Mutating a minibinder against a hydrogenase maturation protease

Our target was a hydrogenase maturation protease from Methanomicrobia, with this sequence: MRVLIAGFGNRYMGDDGFGPHVIEALEALRRGEEMCRDMRPKLNMQELQEKEAKRQQLEALRSVELRDAGLSGITLAVELGEYDFAIFLDAVMRGGREGTLYTVEISAEDVPRIDDEMFSLSIHETRVEHVLMFAKAIGTLPSNVFFIGCEPSEIKLSDVPSEPVREAICHAVEIVLEKLQNVFSHAGFQP

We began with this 86-residue minibinder: MNREERREFLRRLAKTDLSEGTIFAVALIARKIEEKGYKNALRIAAKFKDLLEAGKAEEGLEYLKENLDEETYERAKRIFERFYGQ

Predicted complex (target, then binder):
């Protein structure tokens, strides 16, 4: 099973950098660094079980492709043909509280068809919805993808996300690791 | 159509120095040729890609015209003109 995790958005525009920052945090974690520290580790049997689960998650993380897609996702739509599953991360304004995470399992059949006559669409649009439509149009879209969105607080020239979004980045890392564990558990059943 | 051959074609296409718009156009054209039932869709698309990489876009379009029915060619031409160089 080949898995892609891609972060969309502009890392230099504050909370629009949610996706790229999650990718950076996952890359750091894969190197044995932790950008989302815990104030106090537990010192009991629960801590031992947590270490075993974390070891399994790190092993799964080592076998996936991490991609900072930035502002240009059209080449990614072409490359999606290499993968069986994908997790996409992006900032999304849905009117919720700042830093709110949204998670969605997206079936390829539910992605709108784009026909040849939709030539008004800009291929410089980097939002996940457009990448999914382009991928479907060229036949590269996996049957299912997982989307993690984050409600932004502030989108402005800054390489540092707002505090609510920085907290959400760390929670998104946990969601990604849990999703990978579930995905690879089912793949390990199928040789 | 062989899934591995399709993956290899797309992999090579994604690694070219062609513009993002041109890469997408070639992938979409390949898909439309395939949807029309051409058993050699990937071979046609690969030749088109090679001509584009060589800077021979006019020869590329002529190649498509010579190897596709009129409807499929006109569709490919519209796709190319929309996305080429973007």
């Amino acid at each position: 099973m080949r898995v892609l995790i891609a972060g969309f958005g502009n890392r230099y525009m504050g909370d629009d950098g949610f996706g790229p920052h999650v990718i950076e945090a996952l890359e750091a974690l894969r190197r044995g660094e932790e950008m989302c520290r815990d104030m106090r580790p537990k010192l009991n049997m629960q801590e031992l079980q947590e270490k075993e689960a974390k070891r399994q998650q790190l092993e799964a993380l080592r076998s996936v492709e991490l991609r900072d897609a930035g502002l240009s996702g059209i080449t990614l739509a072409v490359e999606l043909g290499e993968y069986d599953f994908a997790i996409f991360l992006d900032a999304v304004m849905r009117g919720g509280r700042e830093g709110t995470l949204y998670t969605v399992e997206i079936s390829a059949e539910d992605v709108p068809r784009i026909d040849d006559e939709m030539f008004s669409l800009s291929i410089h649009e980097t939002r996940v919805e457009h990448v999914l439509m382009f991928a479907k149009a060229i036949g590269t879209l996996p049957s299912n993808v997982f989307f993690i969105g984050c409600e932004p607080s502030e989108i402005k020239l800054s390489d540092v996300p707002s505090e609510p979004v920085r907290e959400a980045i760390c929670h998104a890392v946990e969601i990604v690791l849990e999703k990978l564990q579930n995905v690879f558990s089912h793949a390990g059943f199928q040789p | 159509m062989n899934r591995e051959e399709r993956r290899e074609f797309l992999r090579r296409l994604a690694k070219t120095d062609l513009s993002e718009g041109t890469i997408f156009a070639v992938a979409l054209i390949a898909r439309k040729i395939e949807e029309k039932g051409y058993k050699n869709a990937l071979r046609i698309a690969a030749k088109f890609k090679d001509l584009l990489e060589a800077g021979k876009a006019e020869e590329g379009l002529e190649y498509l015209k010579e190897n596709l029915d009129e409807e499929t060619y006109e569709r490919a031409k519209r796709i190319f003109e929309r996305f080429y160089g973007q």

The site combined helical target residues, including Ile74, Val78, Phe134 and Ile138, with a loop running through Phe119. The binder met the helical surface with its first and second helices, and the loop with its fifth. None of these binders was made or tested, so every structure and binding effect is a prediction. Each mutant was compared with the best design so far, which we will call the template.

The first mutant carried R7I and R82F; its predicted target binding was greatly diminished. The binder's Arg7 had formed a salt bridge with target Asp84 and a hydrogen bond to the Gly81 backbone, whereas isoleucine simply rested against Glu82. In the fifth helix, Phe82 still touched target Phe119, but lacked arginine's hydrogen bonds to the backbone of Phe119 and Leu121. Either loss could have mattered.

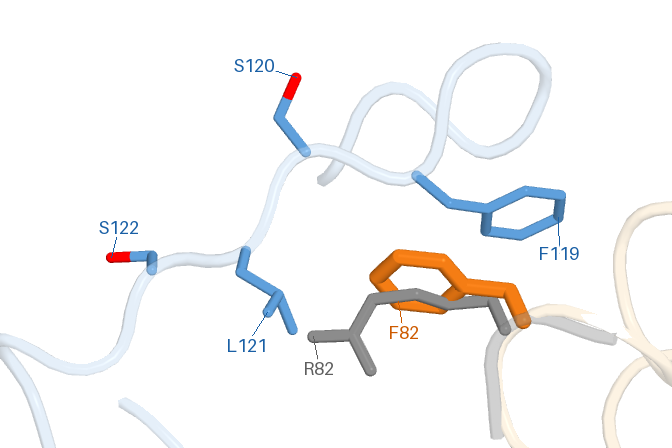
R82F beside target Phe119 and Leu121, with the old side chain in gray, the new one in orange and target residues in blue. In every panel, a dashed line is a polar contact in that particular model; the text goes by what most predictions agree on, which may be fewer bonds.

Binding after I23V and A27Y, both in the second helix, was predicted to be much weaker. The binder's Ile23 had lain against target Val78, and Ala27 against Ile138. The mutant could not be placed reliably, so its contacts are unknown. A tyrosine may simply have been too large for the space alanine occupied.

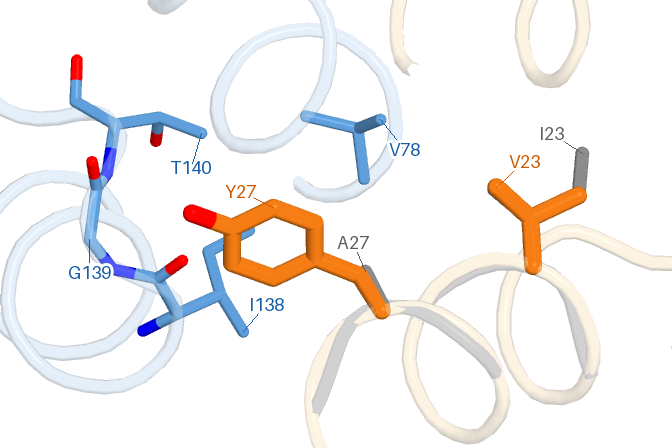
A27Y and I23V overlaid on the template's pose, near target Val78 and Ile138.

Given E20M and R82L, the binder was expected to bind the target worse. In the second helix, Met20 kept the contact with target Ile74 and reached His124, but gave up glutamate's hydrogen bond to Ser72. Leu82 lay along target Asp116, Glu117 and Ser120. Leucine cannot donate side-chain hydrogen bonds, and losing those to the loop backbone may have outweighed the new contacts.

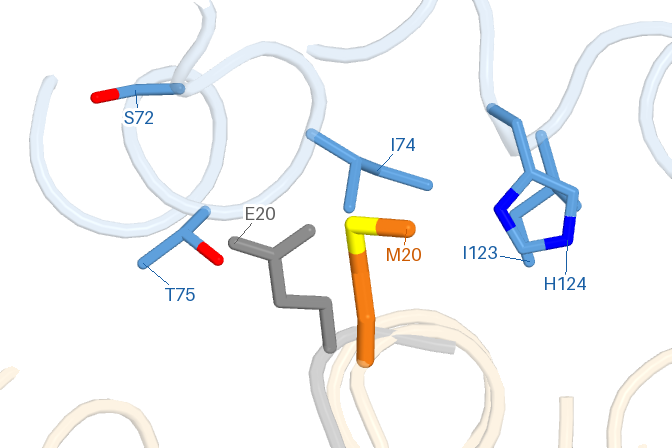
E20M among target Ser72, Ile74 and His124.

With L28Y and K49M, the predicted target binding was enhanced, and this mutant became the template. In the second helix, Leu28 had touched target Ala137 and Ile138; Tyr28 touched Ala137 and reached across to Phe119. Position 49, in the third helix, had no lasting target contact before or after. The larger aromatic side chain, spanning helix and loop, was therefore the likelier cause, although it was not tested alone.

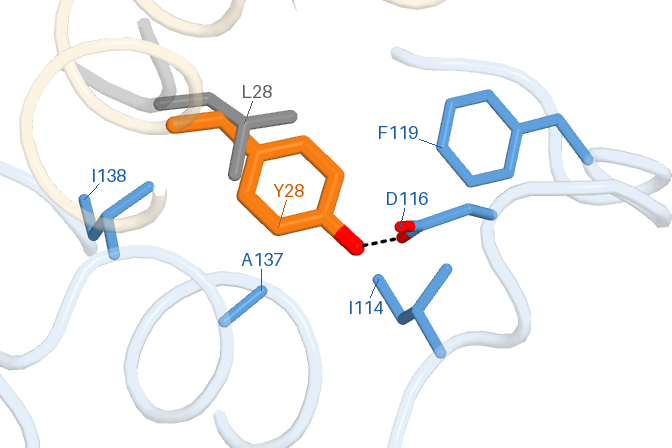
L28Y with target Phe119, Ala137 and Ile138.

Modelled binding after R6Y and R7L was stronger, and we carried both first-helix mutations forward. Tyr6 retained arginine's hydrogen bond to the backbone of target Ile138 and also leaned against that residue. Leu7 settled against target Gly81, giving up the hydrogen bond there and the Asp84 salt bridge. The binder's Arg3 gained a hydrogen bond to the Gly139 backbone. So the salt bridge was dispensable here, which cast more suspicion on R82F in the first mutant.

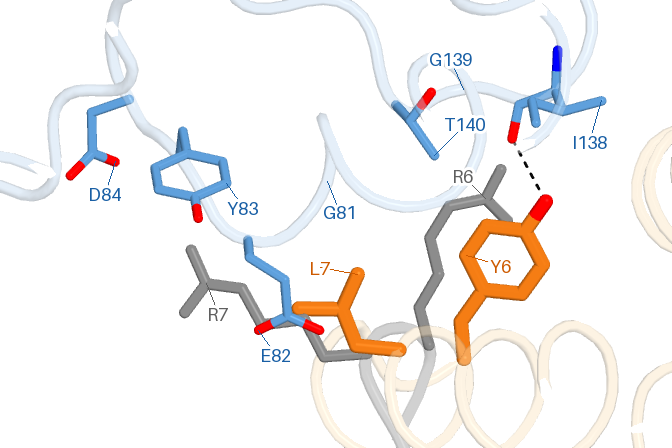
R6Y and R7L near target Gly81, Asp84 and Ile138.

Once given E5D and A14L, the binder was predicted to bind the target better, making this the new template. Both positions lay in the first helix, but neither residue at position 5 held a target contact. Ala14 had only grazed target Val78, while leucine reached Thr75, Val78 and Glu79, plausibly filling a gap with hydrophobic surface. The binder's Tyr28 now also touched target Ile114 and Ile138.

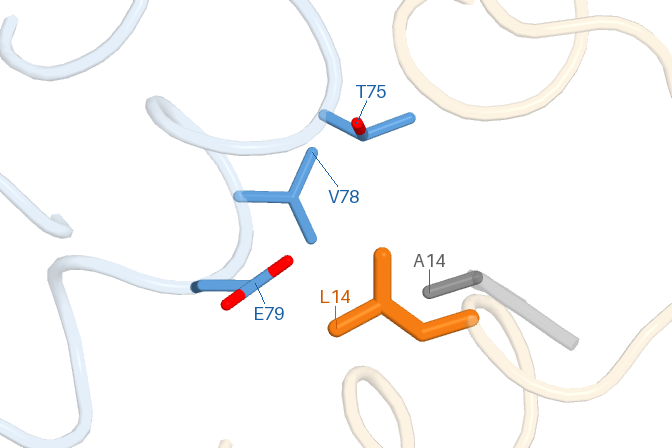
A14L against target Thr75, Val78 and Glu79.

The next mutant combined F24M and R78M; its computed target binding was diminished. In the second helix, Phe24 had nestled among target Ile74, Phe134 and Ile138. Methionine touched those and also Ala77, Phe119 and Ile123, while Met78, in the fifth helix, lost arginine's salt bridge to target Asp116. More neighbours did not mean a better design. A rigid ring may have suited this patch better, or the lost charge pair may have been responsible.

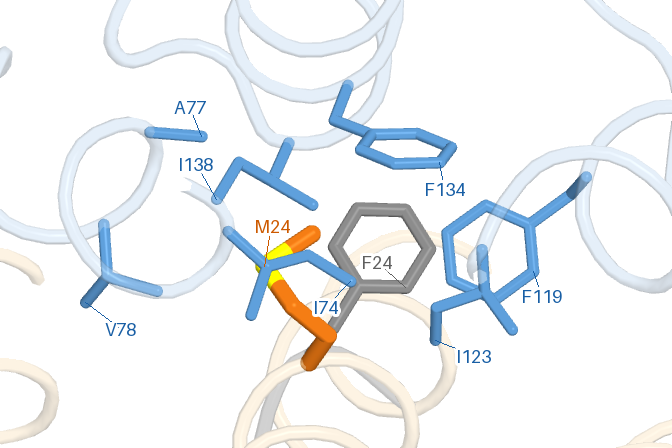
F24M among target Ile74, Phe119, Phe134 and Ile138.

Binding after R75L and R82K, both in the fifth helix, was predicted to be about the same, and the template stayed. Leu75 abandoned arginine's salt bridge with target Asp116. Lys82 kept the contact with Phe119 and the hydrogen bond to its backbone, though not the bond to Leu121. Lysine, still a long, positively charged donor, apparently did enough of arginine's job.

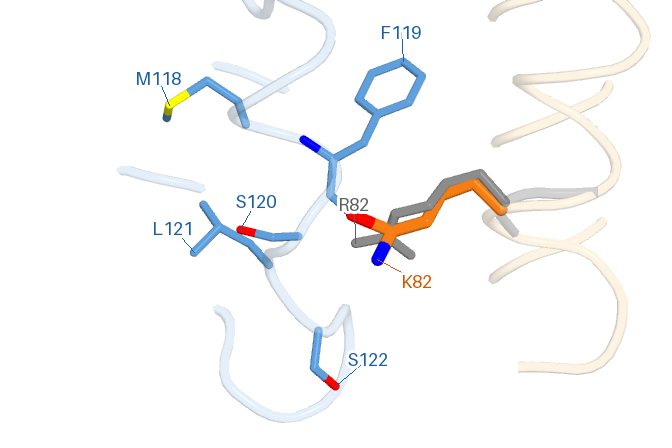
R82K beside target Phe119 and Leu121.

With Y6K and R31Q, the binder was expected to bind the target less well. Lys6 still bonded to the backbone of target Ile138, and Gln31, in the second helix, touched Ile138 as arginine had. Elsewhere, the binder's Arg3 traded its Gly139 hydrogen bond for a salt bridge with Asp84, and Arg82 lost its bond to the Phe119 backbone. The contacts at the mutated positions did not explain the decline.

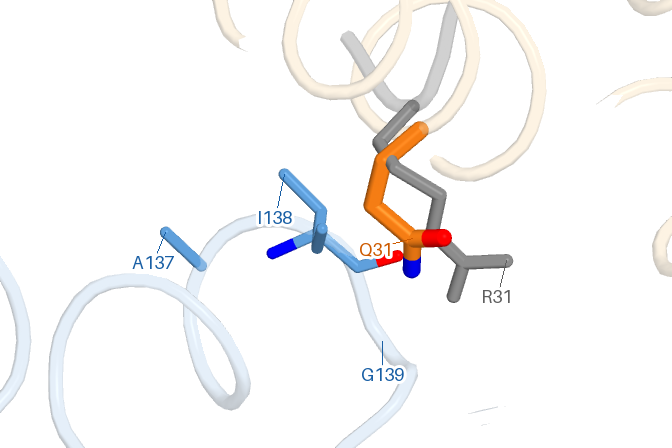
R31Q near target Ala137, Ile138 and Gly139.

Another mutant paired L14M with R31Q; the predicted target binding was essentially preserved, and we kept the template. Met14 covered target Thr75 and Val78, though no longer Glu79, and Gln31 again lay against Ile138. Methionine seemed an adequate hydrophobic substitute for leucine. Because R31Q was tolerated here, Y6K became the likelier source of the previous decline.

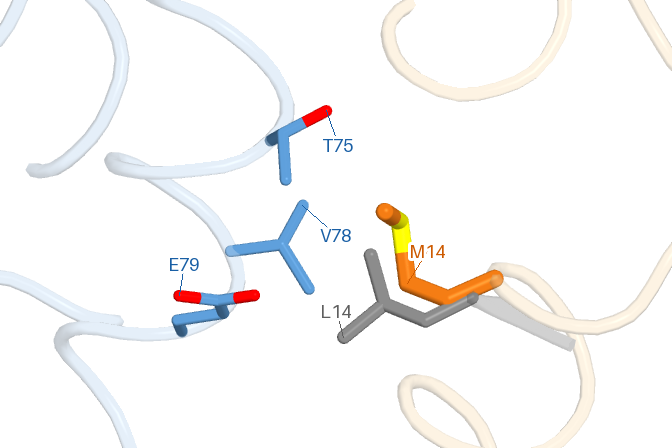
L14M against target Thr75, Val78 and Glu79.

Computed binding after E20S and Y28R was far weaker. The short Ser20 scarcely reached target Ile74 and Thr75, which glutamate had covered. Arg28 still touched Ile138 and formed a salt bridge with target Asp116, but left Ile114 and Ala137. Meanwhile the binder's Arg78 lost its own bridge to Asp116. The mutant seemed to have sacrificed close packing merely to exchange one salt bridge for another.

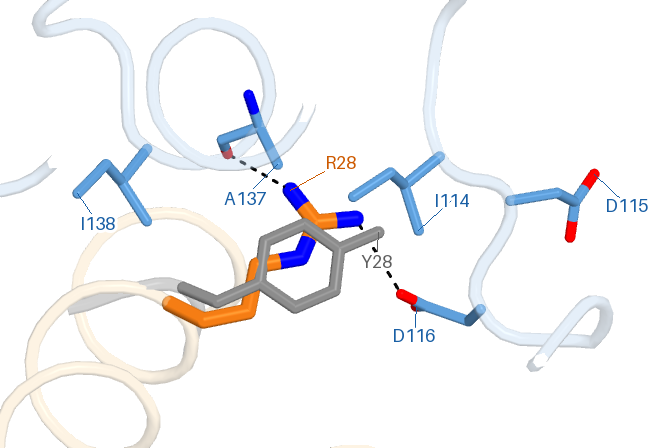
Y28R near target Ile114, Asp116, Ala137 and Ile138.

Given Y28N and I79R, the binder was predicted to bind the target much worse. Asn28 made a hydrogen bond to the backbone of target Ala137, but lost tyrosine's packing against Ile114, Ala137 and Ile138. In the fifth helix, Ile79 had only brushed target Asp116; arginine met Phe119, and the whole binder shifted. A polar replacement for Tyr28 had again accompanied a large loss, suggesting that this spot preferred hydrophobic bulk.

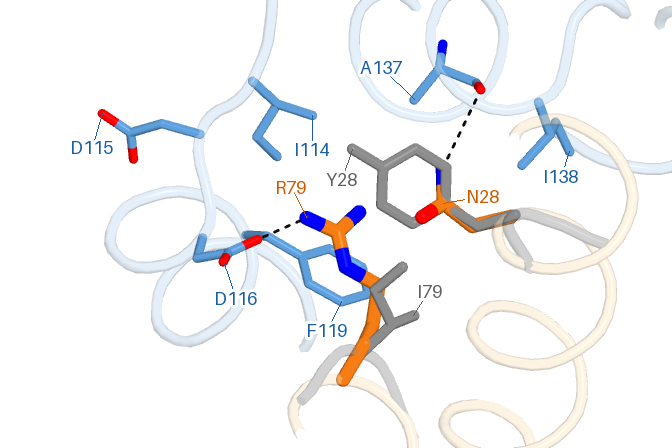
Y28N and I79R near target Ile114, Asp116, Phe119 and Ala137.

In the mutant with R3Y and R75Q, modelled target binding was roughly preserved, so the template was unchanged. Tyr3, in the first helix, bonded to the backbone of target Gly81 instead of Gly139. Gln75 kept only a glancing contact with target Asp116. As with R75L, the salt bridge from this position appeared expendable, perhaps because the binder's Arg78 also paired with that aspartate.

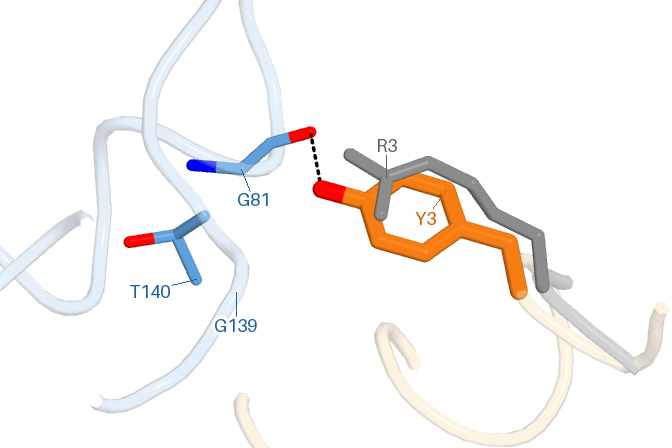
R3Y with target Gly81 and Gly139.

Binding after R3D and R82K was predicted to be weaker. Asp3 lost the hydrogen bond to the target's Gly139 backbone and made no lasting contact. Lys82 touched Phe119, this time without bonding to the loop backbone. Since R82K had been tolerated earlier, R3D was the stronger suspect: unlike arginine or tyrosine, the short, negative aspartate has no donor to offer a backbone carbonyl.

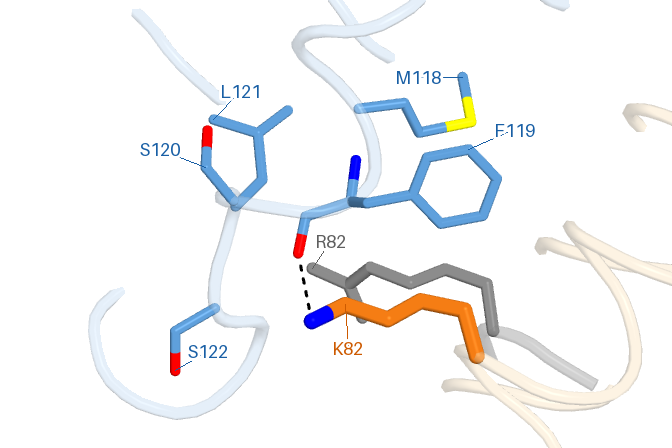
R82K near target Phe119, Ser120 and Leu121.

With L10V and L14D in its first helix, the binder was expected to bind the target far worse. Both leucines had rested against target Val78, and Leu14 also against Thr75 and Glu79. No dependable bound arrangement emerged for this mutant. Valine would shorten one hydrophobic contact, and aspartate would put a negative charge beside Val78 and Glu79, so both plausibly contributed.

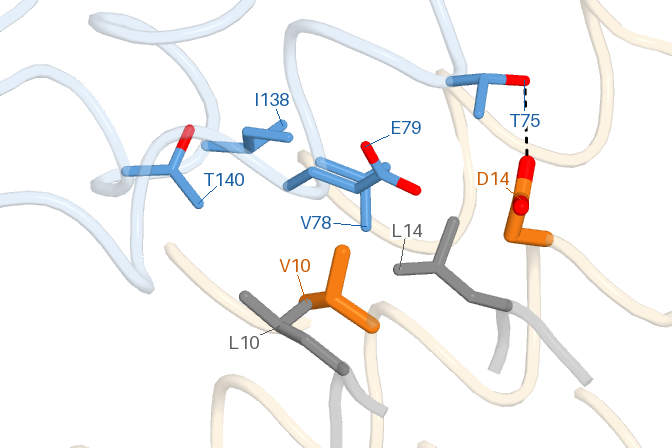
L10V and L14D near target Thr75, Val78 and Glu79.

The best design overall thus carried E5D, R6Y, R7L, A14L, L28Y and K49M. Its interface was modelled with confidence, and its predicted binding was far better than that of the starting design. Its sequence was: MNREDYLEFLRRLLKTDLSEGTIFAVAYIARKIEEKGYKNALRIAAKFMDLLEAGKAEEGLEYLKENLDEETYERAKRIFERFYGQ

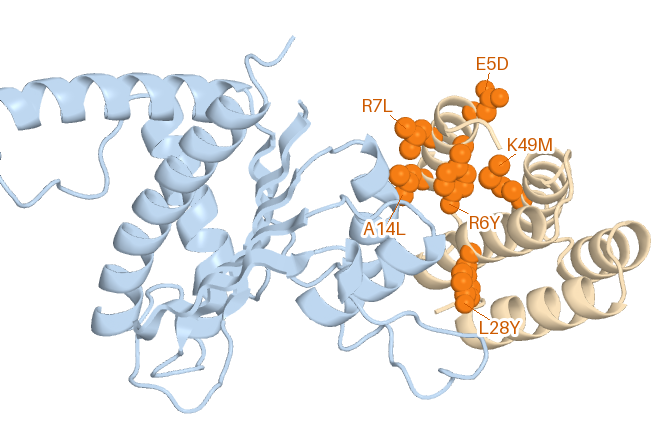
The final complex, with the target in pale blue, the binder in pale orange and side chains that differ from the start as orange spheres.

So what did this target want? Remembering that mutations always came in pairs, the predictions favored hydrophobic coverage of its helical surface. That meant leucine at binder position 10 and leucine or methionine at 14 over target Val78, Phe24 among Ile74, Phe134 and Ile138, and Tyr28 across Ile114, Ala137 and Ile138. The best design also kept Ile23, a small Ala27, and Glu20 lying along target Ile74 and Thr75.

Around that core, the predictions favored Tyr6 and Leu7 together, and side chains able to donate hydrogen bonds to the target's backbone: arginine or tyrosine at binder position 3, and arginine, or less dependably lysine, at 82. Arg78 was worth keeping opposite target Asp116, while positions 31 and 75 were more forgiving. The changes to avoid were those that accompanied predicted losses: shortening 10, 20 or 23, crowding 27, putting aspartate at 3 or 14, replacing Tyr28 with arginine or asparagine, and making 82 purely hydrophobic.